The surface this nanobody covers is a patch of short strands and neighbouring loops on a Rieske (2Fe-2S) protein from Paenibacillaceae, where aromatic and polar side chains lie close together. All structures and binding effects here are computed estimates, which only experiments could confirm.

Target sequence: MEPYEFGEETAFPSLPAEVTIRGEDYYLTKDGDQYALLSRICPHAGGTVRLHGQSLFCPIHFWSFDVKTGECTSMPDYCLDKIAVVVKDGRLLAQF

Starting binder sequence: QVQLVESGGGLVQAGDSLRLSCAASGRTSSINIMGWFRQAPGKERERVASIDVYDGSTDYADSVKGRFTISRDNAKRTLYLQMNTLKPEDTAVYYCAAVASFSKTYWGQGTQVTVSS

Residues are numbered sequentially along each chain, rather than by an antibody scheme. Each candidate makes one substitution in the running best, initially the starting binder, which has no reliably predicted position on the target.

## Candidate 1: G35S

Were the binder to take on G35S, the predicted result would be a loss of binding. This CDR1 substitution adds a small polar side chain, but neither version settles into a credible pose, so contacts cannot explain the difference. The binder keeps G35.

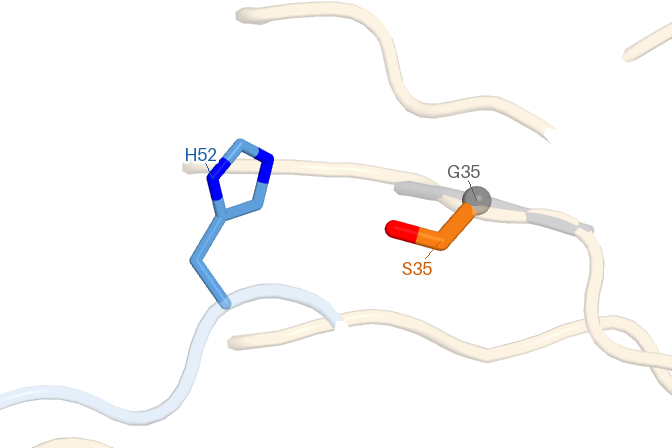
G35S near target H52, with the old binder laid onto the new pose, the old side chain in gray, the new in orange and target residues in blue. Here and below, any dashes link polar atoms that lie close in one sampled model; the text goes by what most predictions agree on, which may be fewer bonds.

## Candidate 2: S101E

S101E may render the binder more potent at binding the target, according to the prediction. A plausible pose now emerges, although the longer, acidic side chain in CDR3 only grazes target S55. So faint a contact does not account for the gain. This becomes the running best.

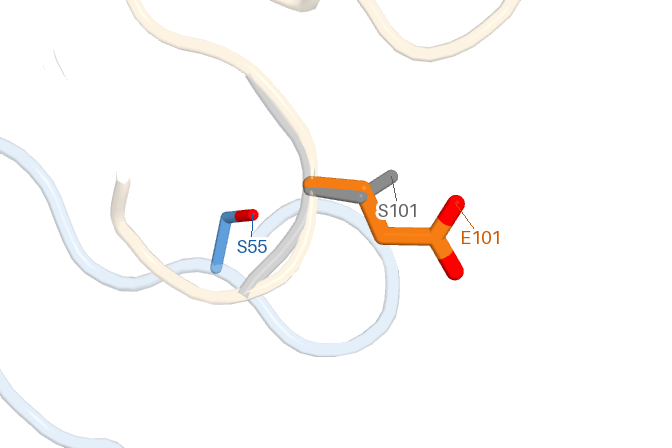
S101E beside target S55.

## Candidate 3: N32F

The modelled grip of the N32F variant on the target tightens. In CDR1, asparagine rests against target H52 and F57 and hydrogen-bonds to target S55. Phenylalanine gives up that bond and lies against all three, probably a better match for a patch with two aromatic rings.

Elsewhere, binder R47 trades its packing against target I60 for a hydrogen bond to the target P59 backbone. Binder I33 leaves target P59, and binder D52 loses its salt bridge with target R50. F32 is carried forward.

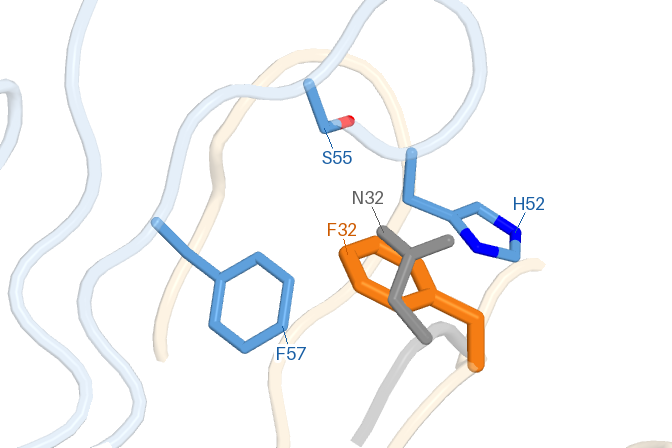
N32F with target H52, S55 and F57.

## Candidate 4: Y54D

In the computational screen, Y54D is predicted to strengthen binding. The CDR2 tyrosine leans on target H52, whereas aspartate hydrogen-bonds to it. Binder E101 also gains hydrogen bonds to target H52, S55 and the Q54 backbone, so the benefit may come from a whole polar network forming around the histidine. D54 joins the running best.

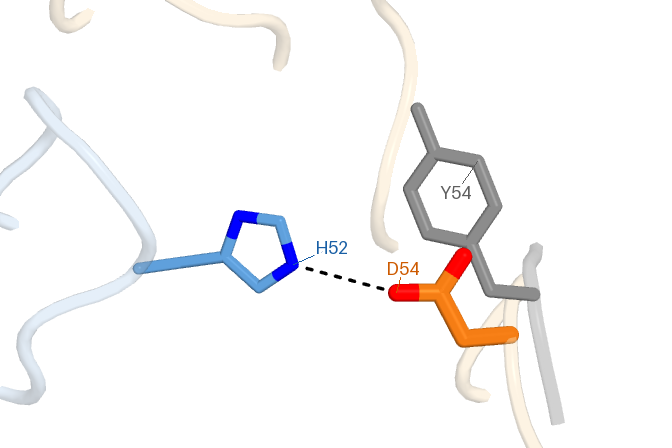
Y54D beside target H52.

## Candidate 5: S103D

Honestly, the S103D mutant looks like a large step backward in predicted binding. Binder S103 anchors CDR3: its backbone hydrogen-bonds to target S55, S64 and T73, and it also bonds to the backbones of target L56 and F65 while packing against F65.

Aspartate merely brushes target S64 and T73, and binder V99, A100 and E101 lose contacts too. A larger, charged group probably cannot fit this snug site. S103 stays.

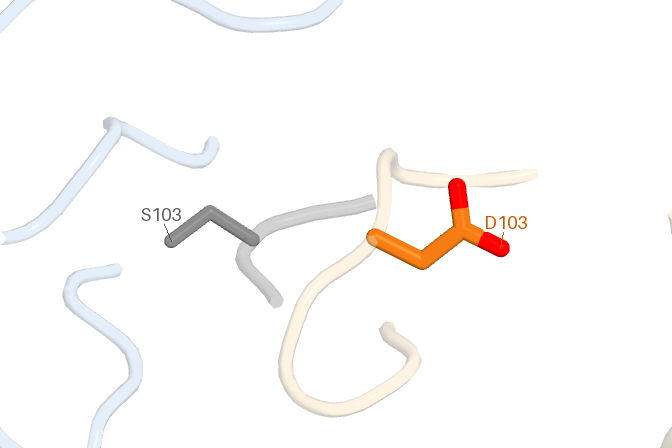
S103D, with the old binder laid onto the new pose and no target residue close enough to draw.

## Candidate 6: E101L

E101L, applied to this binder, yields a looser binder in the model. Leucine cannot make glutamate's hydrogen bonds to target H52, S55 and the Q54 backbone, and only skims H52 and S55. The bond from binder D54 to target H52 also goes, suggesting that the two acidic residues support each other. E101 is retained.

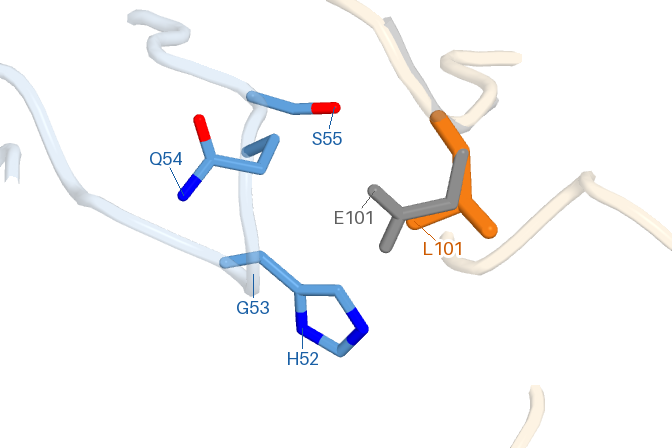
E101L with target H52, G53, Q54 and S55.

## Candidate 7: F32L

Were the binder to take on F32L, weaker binding would be expected. Leucine reaches only target H52, where phenylalanine also covers S55 and F57, and binder E101 loses its hydrogen bonds. Hydrophobicity alone seems insufficient, with the broad ring perhaps steadying the polar contacts nearby. F32 remains.

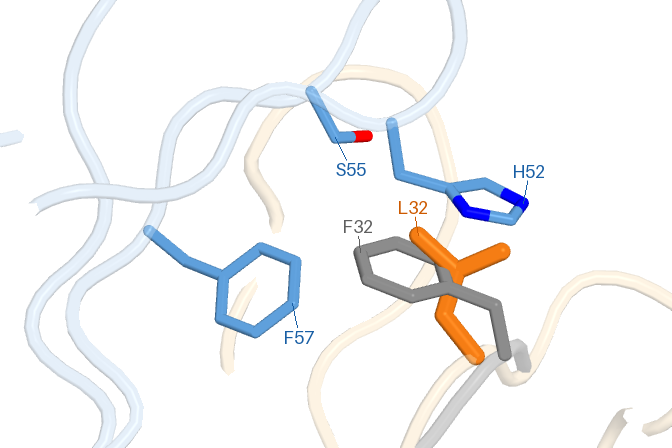
F32L with target H52, S55 and F57.

## Candidate 8: I33L

I33L may leave the binder about as potent as the running best, by the computed estimate. Both isomers pack against target F57 and F62, so this CDR1 position appears to tolerate either shape. Hydrogen bonds from binder E101 to target S55 and from the binder S103 backbone to target S64 disappear without evident cost. I33 is kept.

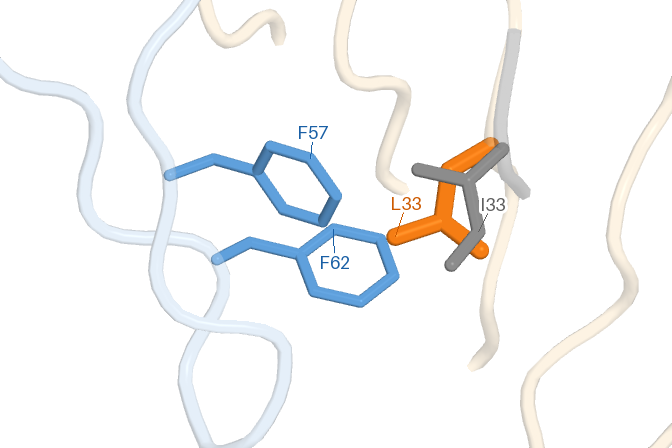
I33L with target F57 and F62.

## Candidate 9: F102D

The predicted grip of the F102D variant loosens. In CDR3, phenylalanine packs against target Q54 and bonds through its backbone to target S55, while aspartate scarcely meets S55. Binder E101 gains a backbone bond to target S55 but loses its earlier bonds to Q54 and S55, and binder S103 loses its bond to S55. Losing nonpolar packing, or placing a second negative charge beside E101, may unsettle the loop. The substitution is dropped.

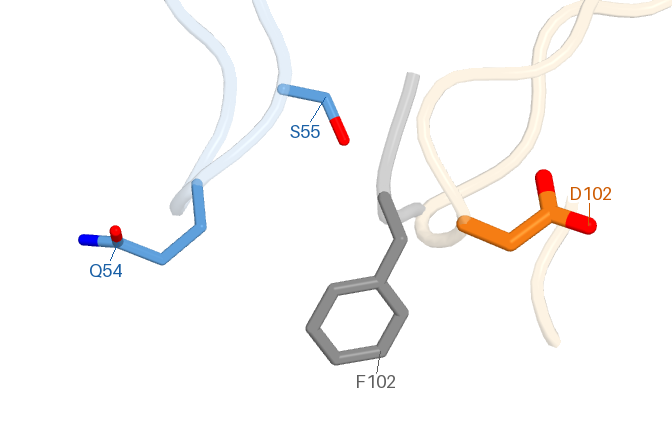
F102D with target Q54 and S55.

## Candidate 10: A97I

In the screen, A97I is predicted to weaken binding sharply. Alanine, at the base of CDR3, packs against target F62, and with isoleucine no dependable pose remains. The likely reason is that there is room for little more than a methyl group. A97 stays.

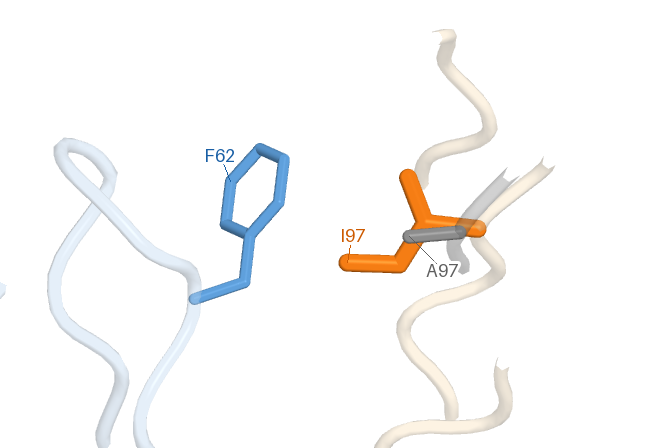
A97I beside target F62.

## Candidate 11: S103Y

Honestly, the S103Y mutant looks like a major setback for predicted binding. Tyrosine keeps the backbone bonds to target S55, S64 and T73 and spreads across target Q54, S55, F65, D66, V67 and T73. However, serine's bonds to the target L56 and F65 backbones vanish, as do binder A100's bond to target S55 and binder F102's packing on target Q54.

As with aspartate, extra contact or size apparently cannot replace a small, well-placed hydroxyl. S103 is retained.

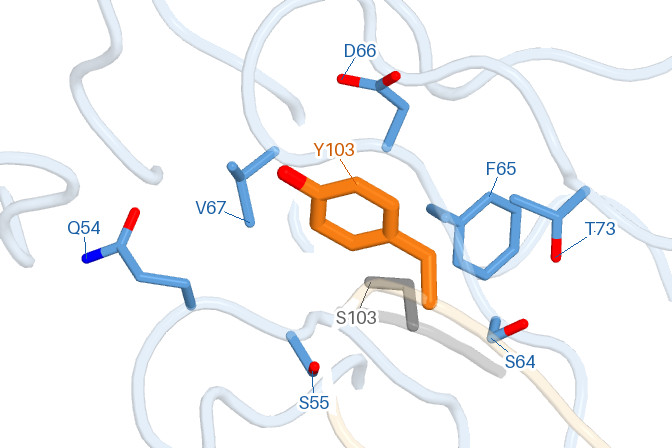
S103Y with target Q54, S55, S64, F65, D66, V67 and T73.

## Candidate 12: F32Y

F32Y, applied to this binder, yields a looser predicted complex. The ring still covers target H52, S55 and F57, and tyrosine adds a hydrogen bond to S55. Binder E101 and the F102 backbone both lose their bonds to that serine, though F102 gains a backbone bond with target Q54. The new hydroxyl may be competing for an already occupied partner. F32 remains.

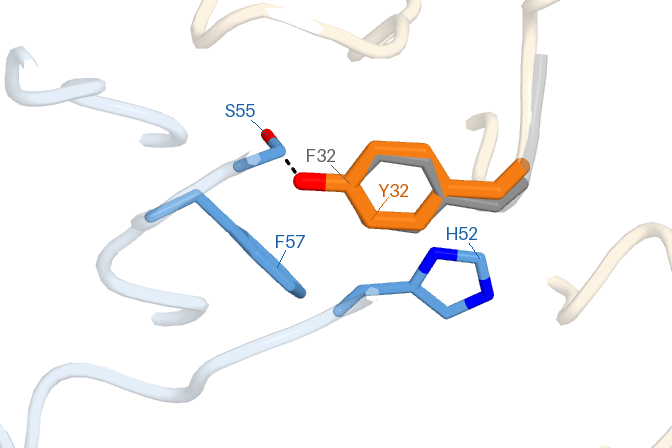
F32Y with target H52, S55 and F57.

## Candidate 13: A97E

Were the binder to take on A97E, the computed result would be a severe loss of binding. Alanine's contact with target F62 again gives way to an uncertain pose. Since nonpolar and charged replacements both fare badly, size is the simplest explanation, with burial of a charge a possible extra cost. A97 is kept.

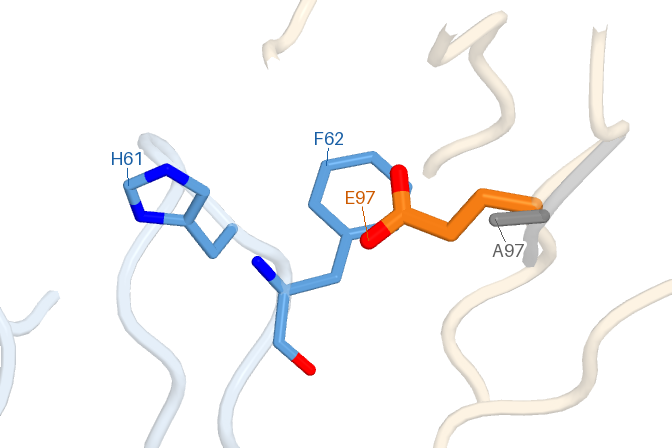
A97E with target H61 and F62, the variant laid onto the earlier design's pose.

## Candidate 14: A100Y

A100Y may render the binder far less potent than the running best, the model suggests. Either residue at this CDR3 position bonds to target S55 through its backbone, so the ring adds no contact. Meanwhile, binder E101 loses its bonds to target H52, Q54 and S55, perhaps because the bulk next door shifts the loop. A100 stays.

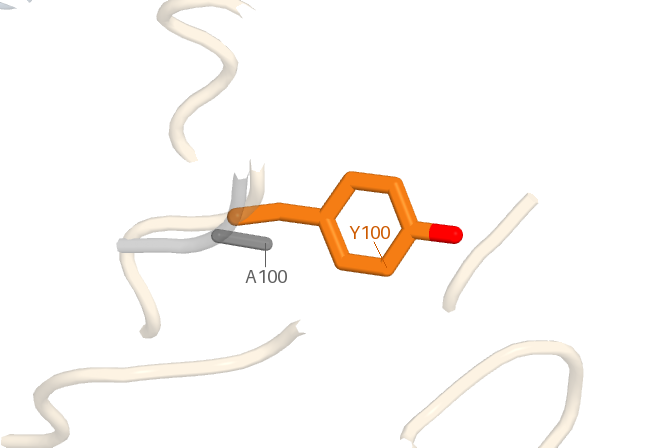
A100Y, with no target residue close enough to draw.

## Candidate 15: T105I

The computed grip of the T105I variant loosens greatly. This CDR3 threonine packs against target F62 and hydrogen-bonds to both the F62 backbone and target S64. Isoleucine touches both residues but has no hydroxyl to bond with.

Binder W107 gains packing on target F62, yet binder R47, E101 and S103 lose bonds to target P59, S55 and T73, respectively. The hydroxyl probably helps align the loop with the target strand. T105 is retained.

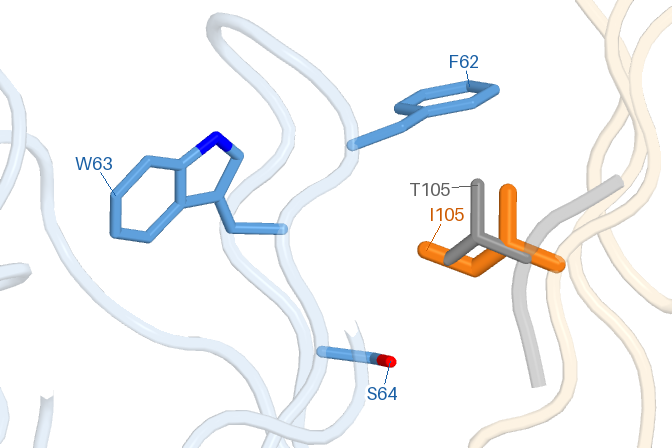
T105I with target F62, W63 and S64.

## Candidate 16: A100L

In the screen, A100L is predicted to weaken binding. The backbone bond to target S55 survives, but binder E101 loses its own bond to that serine. Leucine disturbs less than tyrosine and costs less, consistent with a position that favors a small side chain. A100 remains.

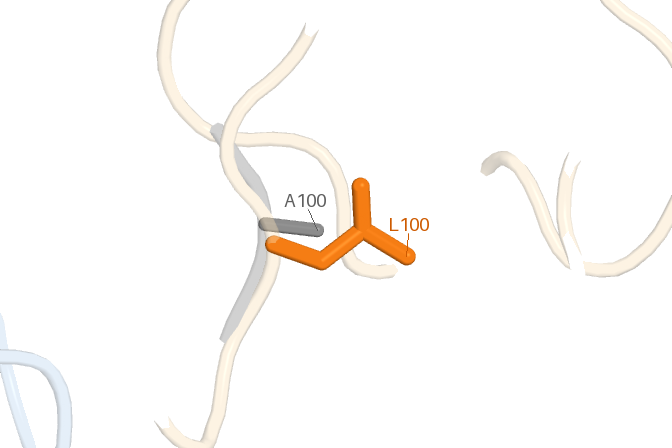
A100L, with no target residue near enough to show.

## Candidate 17: F102V

Honestly, the F102V mutant looks like an improvement in predicted binding. Valine preserves the packing against target Q54, although the backbone bonds from binder positions 100 and 102 to target S55 go. Binder E101 now packs against target G53 and adds bonds to the G53 and S55 backbones. Unlike aspartate, a compact nonpolar residue seems to keep the packing while letting E101 settle closer. V102 is carried forward.

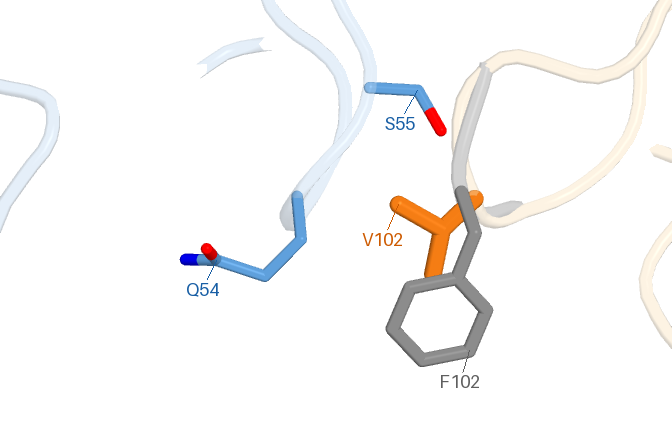
F102V with target Q54 and S55.

## What this target wants

The best design overall combines N32F, Y54D, S101E and F102V. It is predicted to bind far better than the starting binder, with moderate confidence in the modelled interface.

Final binder sequence: QVQLVESGGGLVQAGDSLRLSCAASGRTSSIFIMGWFRQAPGKERERVASIDVDDGSTDYADSVKGRFTISRDNAKRTLYLQMNTLKPEDTAVYYCAAVAEVSKTYWGQGTQVTVSS

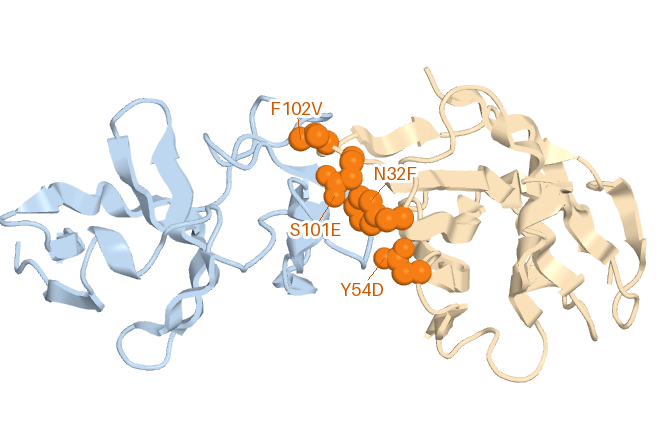
The final complex, with the target in pale blue, the binder in pale orange and side chains that differ from the start as orange spheres.

Over target F57 and F62, the predictions favor close, largely nonpolar packing. Binder position 32 does best with phenylalanine, 33 accepts isoleucine or leucine, and 97 should stay as small as alanine. Binder F37, S50 and V99 also pack here and R47 bonds to the target P59 backbone, but these positions are untested.

Around target H52 through S55, the predictions favor acidic hydrogen-bond acceptors at binder positions 54 and 101, with E101 flanked by a small A100 and a compact, nonpolar V102. Along the target strand from F62 to F65, they favor the small hydroxyl side chains of binder S103 and T105, which bond to the target's backbone.

The changes to avoid are added bulk at binder positions 97, 100 and 103, aspartate at 102, leucine or tyrosine at 32, and nonpolar replacements at 101 or 105. A new contact is seldom predicted to help here if it disturbs the hydrogen bonds that hold CDR3 against the target.